# Mutating a minibinder against a tRNA ligase C-terminal domain protein

The target was a His/Gly/Thr/Pro-type tRNA ligase C-terminal domain-containing protein from Actinomycetes.

Target sequence: MSIGLTRIFAKLLAEGLLEARAKCPSDVLVVIPRADRRNEAETTAARLRGRGMNVELYHQADKVAKQVRYASRKGIPFVWFPPFEEGAAHEVKNLATGEQTASDPTTWIPAPR

Starting binder sequence: MYAYLIDLQSGIIIEREVDSSLSEEELKKELVRIGREALKEIGITNGEPTLYEVDEDDPGDPLVPYWLAAYDKNAKYPEYNIDHDFDIILN

In silico complex, binder last:
């Protein structure tokens, strides 16, 4: 059985996926966990952009895991979680460290990677 | 065949041999089992893995048929508490 070409291709593909993510210019991905939270997510993204950050807003409400995976694949270093429901806190996740903390979109400063 | 679990946070690639004669349902169960072992290998013990198929609306590489996310199911908002994720390619 030849394992060389097929396994080498799969490893090269996996390594290529990892290398591509390092080139994304966005600083923060803002997620949309449900359609009824879209306006809050839009407001959050606008606030962060107004503070000079390169912010991507996810294009639709979807499973949050899918959105975090998108950020991971693109090499976006931070994921912003707008309030899951009215009155809840904003949270931000540093994808390099896995640390996730409550944060204020008017004052938060991205930590160095 | 081989499953390559690509840790999107660390860049580690975990390689496991998989029986190529498995049915689709058996394969999915095997990938969850392998994913759980991979999580333990990198020190993630609190997350529960869920396997996802990449569908037509999923922005991803067409050669990545599955991905896996580990959730902290006990968090106040589990949807916001994804401890880890892998892309999975088969070859």
């Amino acid at each position: 059985m030849s394992i060389g070409l097929t396994r080498i291709f799969a490893k090269l593909l996996a390594e290529g996926l990892l290398e591509a993510r390092a080139k994304c210019p966005s600083d923060v991905l803002v997620v949309i966990p449900r359609a009824d939270r879209r306006n809050e997510a839009e407001t959050t993204a606008a606030r962060l952009r107004g503070r000079g950050m390169n912010v991507e807003l996810y294009h639709q409400a979807d499973k949050v895991a899918k959105q975090v995976r998108y950020a991971s694949r693109k090499g976006i270093p931070f994921v912003w979680f707008p309030p899951f429901e009215e009155g809840a806190a904003h949270e931000v996740k540093n994808l390099a460290t896995g640390e996730q903390t409550a944060s204020d979109p008017t004052t938060w400063i991205p930590a160095p990677r | 065949m081989y499953a390559y679990l690509i840790d999107l946070q660390s860049g580690i690639i975990i390689e496991r041999e998989v029986d190529s004669s498995l049915s689709e349902e058996e394969l999915k169960k095997e990938l969850v089992r392998i994913g759980r072992e991979a999580l333990k290998e990198i020190g993630i013990t609190n997350g529960e893995p869920t396997l996802y198929e990449v569908d037509e609306d999923d922005p991803g590489d067409p050669l990545v048929p599955y991905w896996l996310a580990a959730y902290d199911k006990n968090a106040k908002y589990p949807e916001y508490n994804i401890d880890h994720d892998f892309d999975i390619i088969l070859n």

All structures and outcomes were computed rather than measured, with each effect taken from a comparison of predicted interfaces.

## The binder's interface loops

Candidate 1 combined W67F and Y80I, and scored far below the starting design, the initial parent sequence. On binder strand 4, W67 had rested against target A65, K66 and R69. The loop residue Y80 had nestled among target P33, V64, F81 and F84, and hydrogen-bonded to the backbone of P82. Isoleucine lacks both ring and hydroxyl, but the candidate could not be placed reliably, and either mutation may have been responsible.

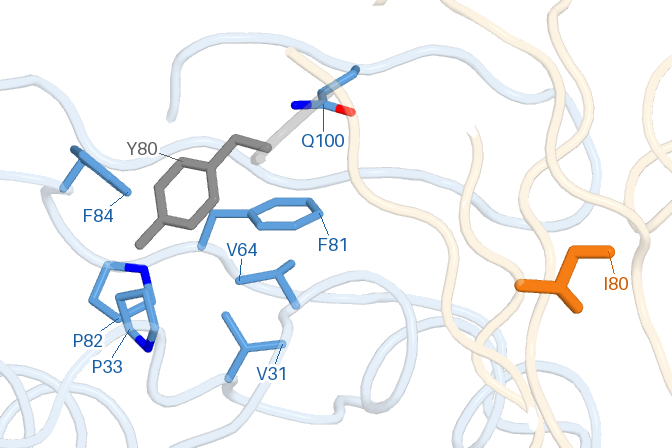
Y80I overlaid on the parent pose, with the old side chain gray, the new one orange, and target residues including P33, V64, F81 and F84 blue. Dashes in these pictures mark polar contacts in a single prediction; the text counts only contacts that most of the models share.

Candidate 2, D58N, was predicted to bind worse than the parent sequence. This loop aspartate had touched target K66 and formed a salt bridge with R69. Asparagine keeps the shape but drops the charge, so the charge probably mattered, although the new binding mode was uncertain.

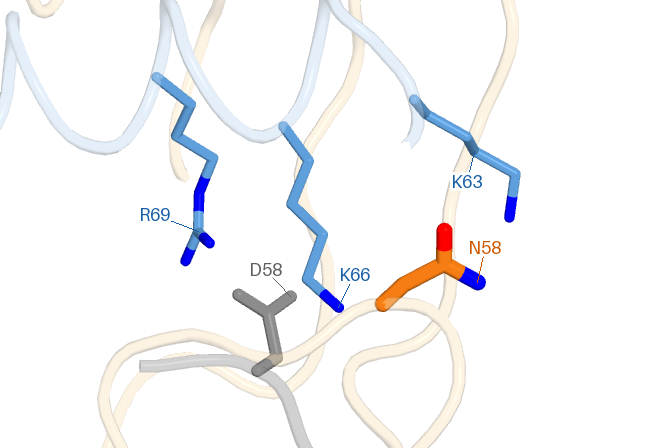
D58N overlaid on the parent pose, near target K63, K66 and R69.

Candidate 3 carried the loop mutation N81Q, which was predicted to be harmful. Binder N81 had only grazed target Q100, and no dependable pose emerged with glutamine. The contacts did not explain the loss.

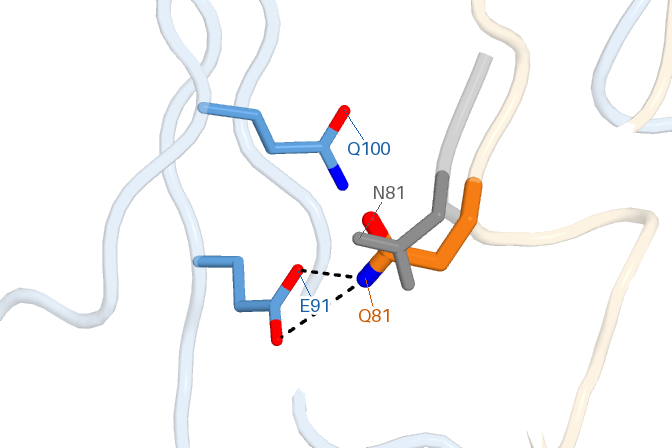
N81Q beside target E91 and Q100.

Candidate 4 paired S10V with D61W, both in loops, and was predicted to destabilize the complex severely. Binder S10 had no consistent partner, while D61 had leaned on target L17. A bulky indole may have fitted poorly in place of a small acid, but the pose was unresolved and neither mutation was tested alone.

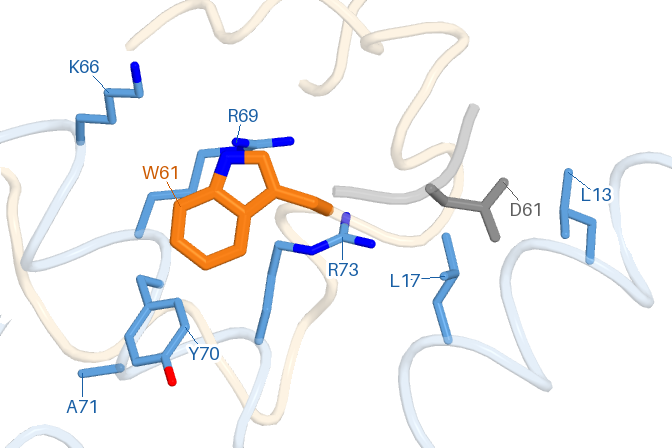
D61W overlaid on the parent pose, with target residues including L17, R69, Y70 and R73.

Candidate 5, E79P, scored below the parent sequence. Binder E79 had lain against target F84, whereas the mutant had no trustworthy placement. Proline restricts the backbone and may have distorted the loop that presents binder Y80.

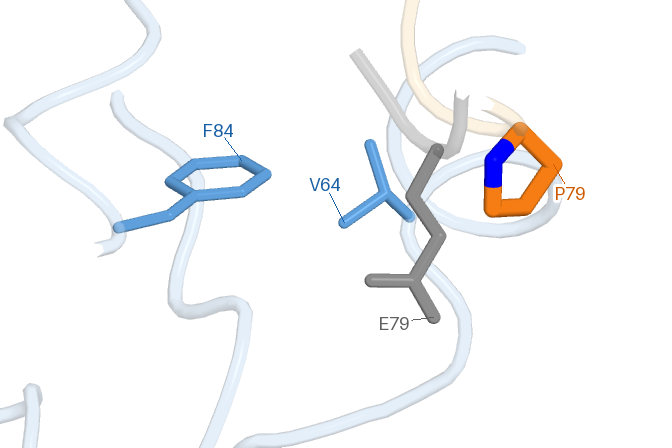
E79P with target V64 and F84.

## The binder's C-terminus and acidic loop

Candidate 6, N91Q, was predicted to bind better and became the parent sequence. At the end of strand 5, glutamine kept the asparagine's packing against target T6 and A10 but gave up its hydrogen bond to the T6 backbone. Elsewhere, binder L8 gained contact with target L18. The longer amide may have allowed a more comfortable seating, though the local contacts showed no clear cause.

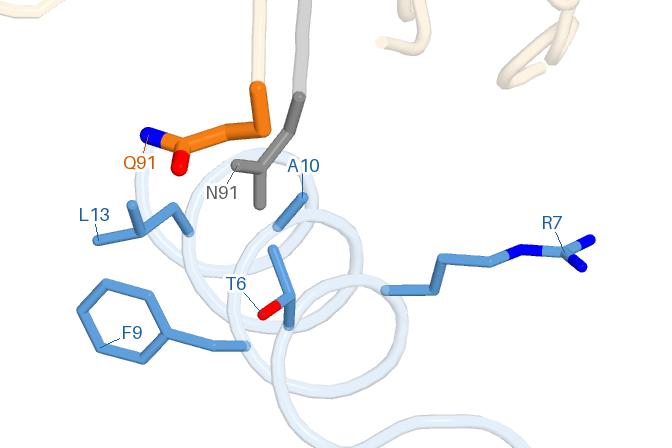
N91Q with target T6, R7, F9, A10 and L13.

Candidate 7 introduced D55R and D57A, a pair predicted to be damaging. In this binder loop, D55 had formed a salt bridge with target K66, and D57 had brushed target Q60 and K66. Neither replacement held a contact. Binder D61 gained a salt bridge to target R69, but binder D58, L63 and I82 lost some packing. Making the loop less negative probably suited this basic surface poorly.

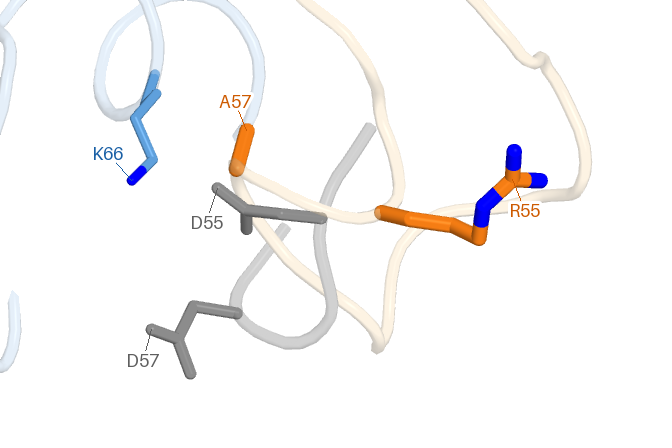
D55R and D57A near target K66, with the old binder overlaid on the new pose.

Candidate 8, with the loop mutations Q9R and G60E, scored above the parent sequence, and both were carried forward. Binder Q9 had skimmed target L95, whereas R9 made a backbone hydrogen bond to target R21. Position 60 stayed marginal, shifting from target R69 to Y70. Binder L8 traded target L18 for R69 and S72, while the salt bridge from binder D55 lapsed. The gain may have reflected this reseating and could not be assigned to either mutation.

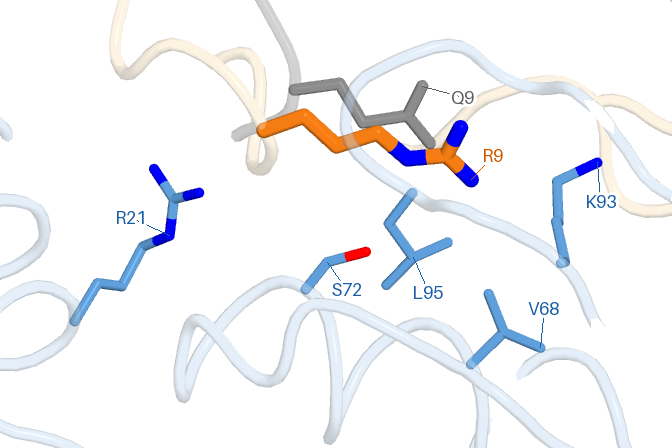
Q9R with target R21, V68, S72, K93 and L95.

## The loop around binder Y80

Candidate 9 combined D55S and I82L and was predicted to bind much worse. Binder D55 by then only grazed target K66, while I82 sat against target A65 and V68 and made a backbone hydrogen bond to K93. Leucine branches differently and may have unsettled that arrangement, but without a credible pose or a separate test of D55S, this remained a guess.

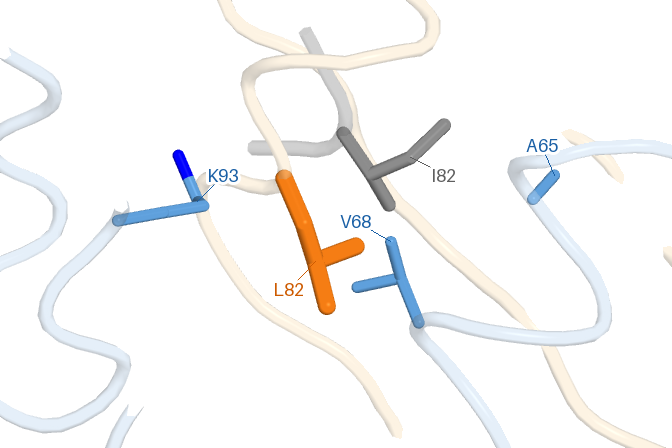
I82L with target A65, V68 and K93.

Candidate 10, E60L with Y80H, scored far below the parent sequence. Binder E60 had scarcely reached target Y70, whereas Y80 had occupied the hydrophobic site formed by target V31, P33, V64, F81 and F84. A smaller, more polar histidine would probably fill it poorly and fall short of the target P82 backbone. The candidate's placement was too uncertain to confirm this.

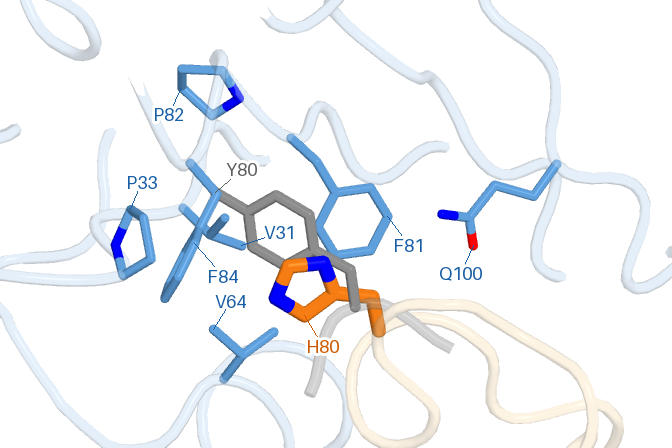
Y80H with target residues including V31, P33, F81, P82 and F84.

Candidate 11 carried E15D and Y80L, together predicted to be very harmful. On binder strand 2, aspartate preserved the salt bridge to target R7. L80 still met target F81 and F84 and kept the backbone hydrogen bond to Q100, but lost V31, P33, V64 and the bond to P82. Binder Y4 and L8 also lost packing. Hydrophobicity alone seemed insufficient at position 80, although tyrosine was never replaced without a second mutation.

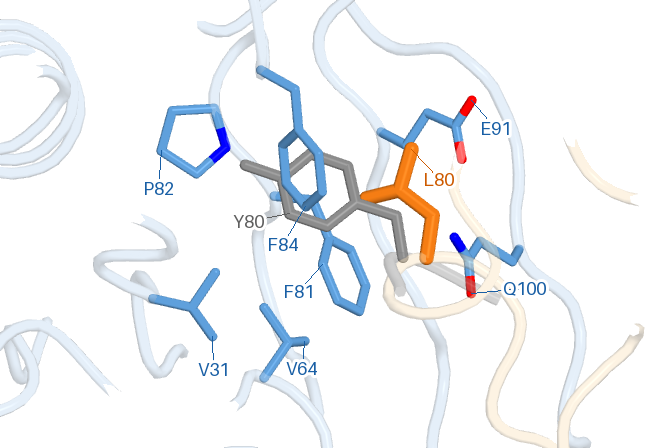
Y80L with target residues including V64, F81, F84 and Q100.

Candidate 12, Y77T with I89L, was predicted to destabilize the complex greatly. Binder Y77 had covered target F84, E85 and A88 and hydrogen-bonded to E85, while the short threonine made no lasting contact. Binder E79 also came away from target F84. On strand 5, leucine retained the isoleucine's contact with target L13, which made the missing tyrosine the likelier cause.

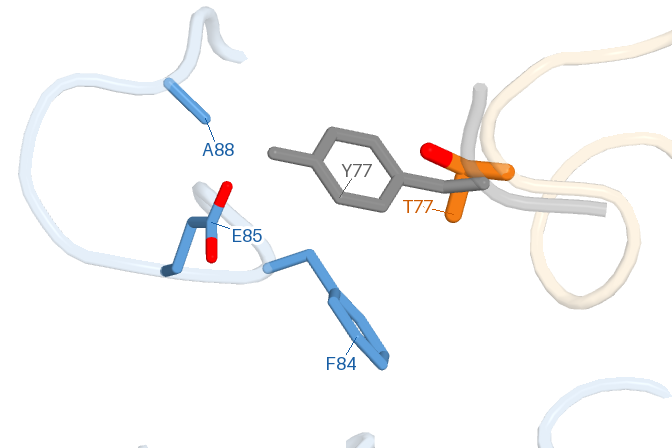
Y77T with target F84, E85 and A88.

## Binder residues facing the target helices

Candidate 13 joined E60I to Q91F and scored far below the parent sequence. Both side chains gained packing: I60 on target Y70 and R73, and F91 on target A10 and L13 in addition to T6. However, binder R9 lost its backbone hydrogen bond to target R21, and binder L8 left target R69. The added hydrophobic contact may have come at the expense of that loop's fit.

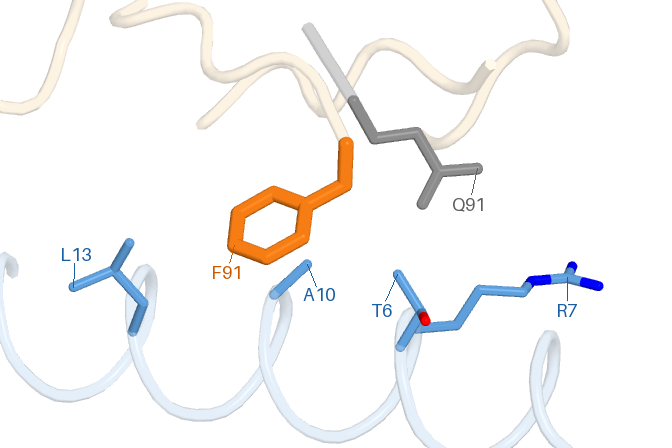
Q91F with target T6, R7, A10 and L13.

Candidate 14, D85I, was predicted to be advantageous and became the parent sequence. On strand 5, the aspartate had hydrogen-bonded to target S72; isoleucine instead settled against target V68 and R69. Binder R9 gained target A96 and T97, though binder I82 lost target V68. A branched nonpolar side chain probably suited the valine and the arginine's aliphatic stem, and may have avoided the cost of partly burying a charge.

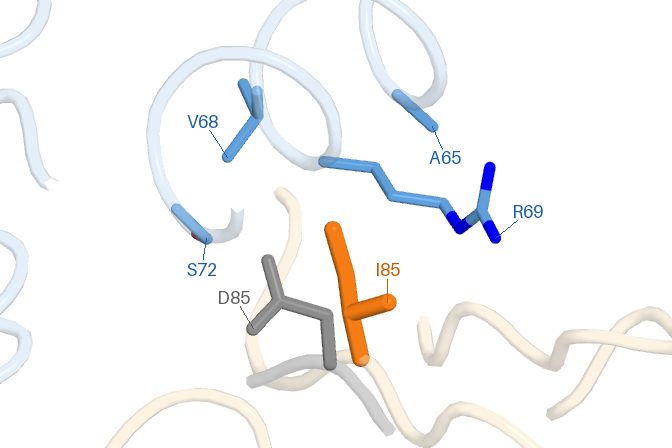
D85I with target A65, V68, R69 and S72.

Candidate 15, E15M with D87E, was predicted to be tolerated, scoring about level with the parent sequence, and was not kept. Methionine gave up the salt bridge to target R7 and only brushed it. On strand 5, E87 maintained the salt bridges to target R69 and R73 and added packing against them. The effects may have been small or may have cancelled.

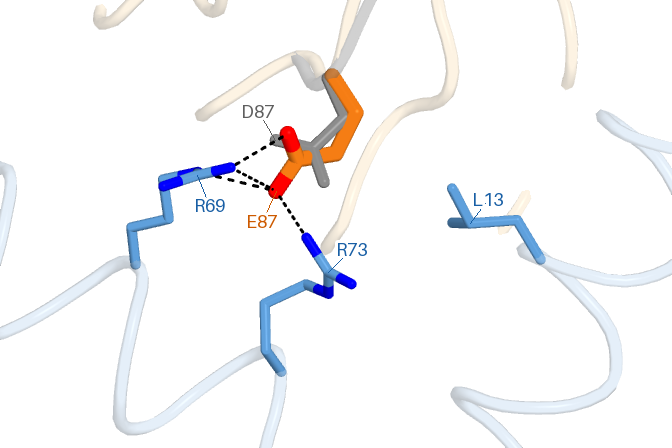
D87E with target L13, R69 and R73.

Candidate 16, E60Q, was predicted to be harmless but brought no gain, so the parent sequence stood. In that parent, binder E60 formed a salt bridge with target R69, whereas glutamine found no stable partner. The bridge appeared dispensable, perhaps because binder D87 also paired with that arginine.

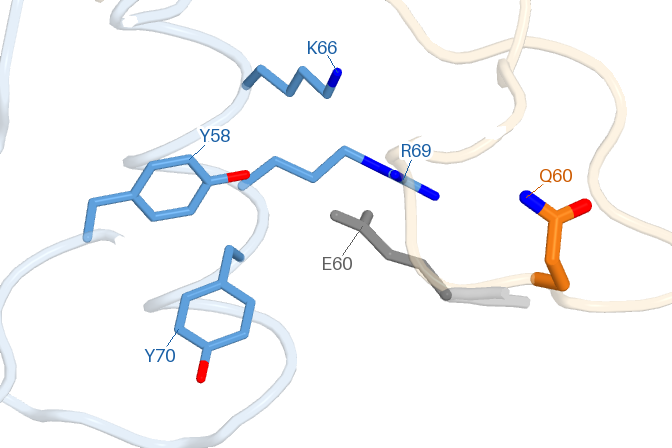
E60Q with target Y58, K66, R69 and Y70.

Candidate 17 combined H84A and I89L on strand 5 and was predicted to stabilize the complex; both were kept. Position 84 had no persistent target contact before or after. L89 stayed on target F9 and A10 and exchanged L13 for T6, and binder R9 no longer sat close to the like-charged target K93. Either shift might have helped. I89L had also appeared in candidate 12, which pointed further to Y77T there, but its own effect was never isolated.

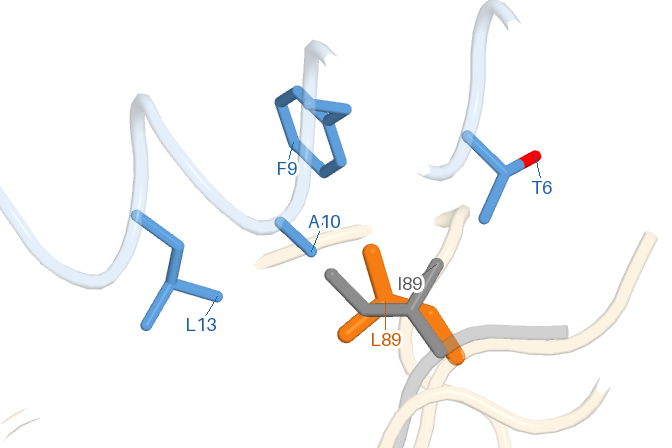
I89L with target T6, F9, A10 and L13.

## The whole interface

Candidate 17 was the best design overall. It carried Q9R, G60E, H84A, D85I, I89L and N91Q, scored far above the starting design, and had a confidently predicted interface.

Final binder sequence: MYAYLIDLRSGIIIEREVDSSLSEEELKKELVRIGREALKEIGITNGEPTLYEVDEDDPEDPLVPYWLAAYDKNAKYPEYNIDAIFDILLQ

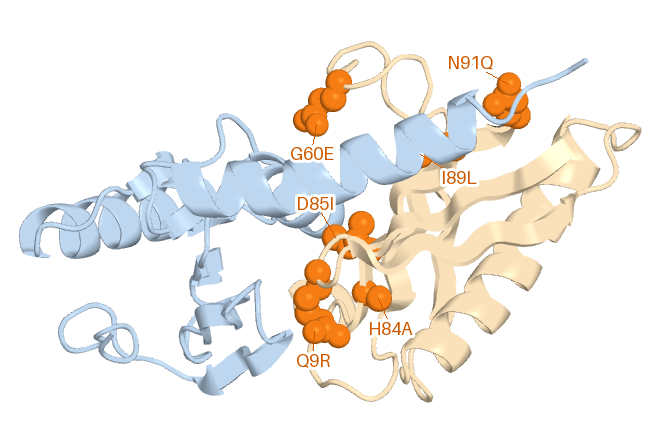
The final complex, with the target pale blue, the binder pale orange, and side chains that differ from the start as orange spheres.

The predictions favored tyrosine at binder positions 77 and 80, where the rings packed around target F84 and the residues hydrogen-bonded to target E85 and P82. Along the target helix bearing A65, V68 and R69, they favored a hydrophobic face of binder W67, I82 and I85, with only I85 supported by a single mutation. Binder L89 and Q91 suited the target helix bearing T6 and A10, and binder L8 and R9 held target R21 through backbone hydrogen bonds.

Acidic side chains were favored around this core: binder D55 and D58 near target K66 and R69, and an acid of apparently either length at position 87, facing target R69 and R73. The charge at binder position 60 seemed optional. The predictions argued against shrinking either tyrosine, removing negative charge from positions 55 to 58, and placing proline at 79 or glutamine at 81. Large hydrophobic residues at 60, 61 or 91 also fared poorly, even where they added contacts, though these, like the tyrosine replacements, were seen only in paired mutations.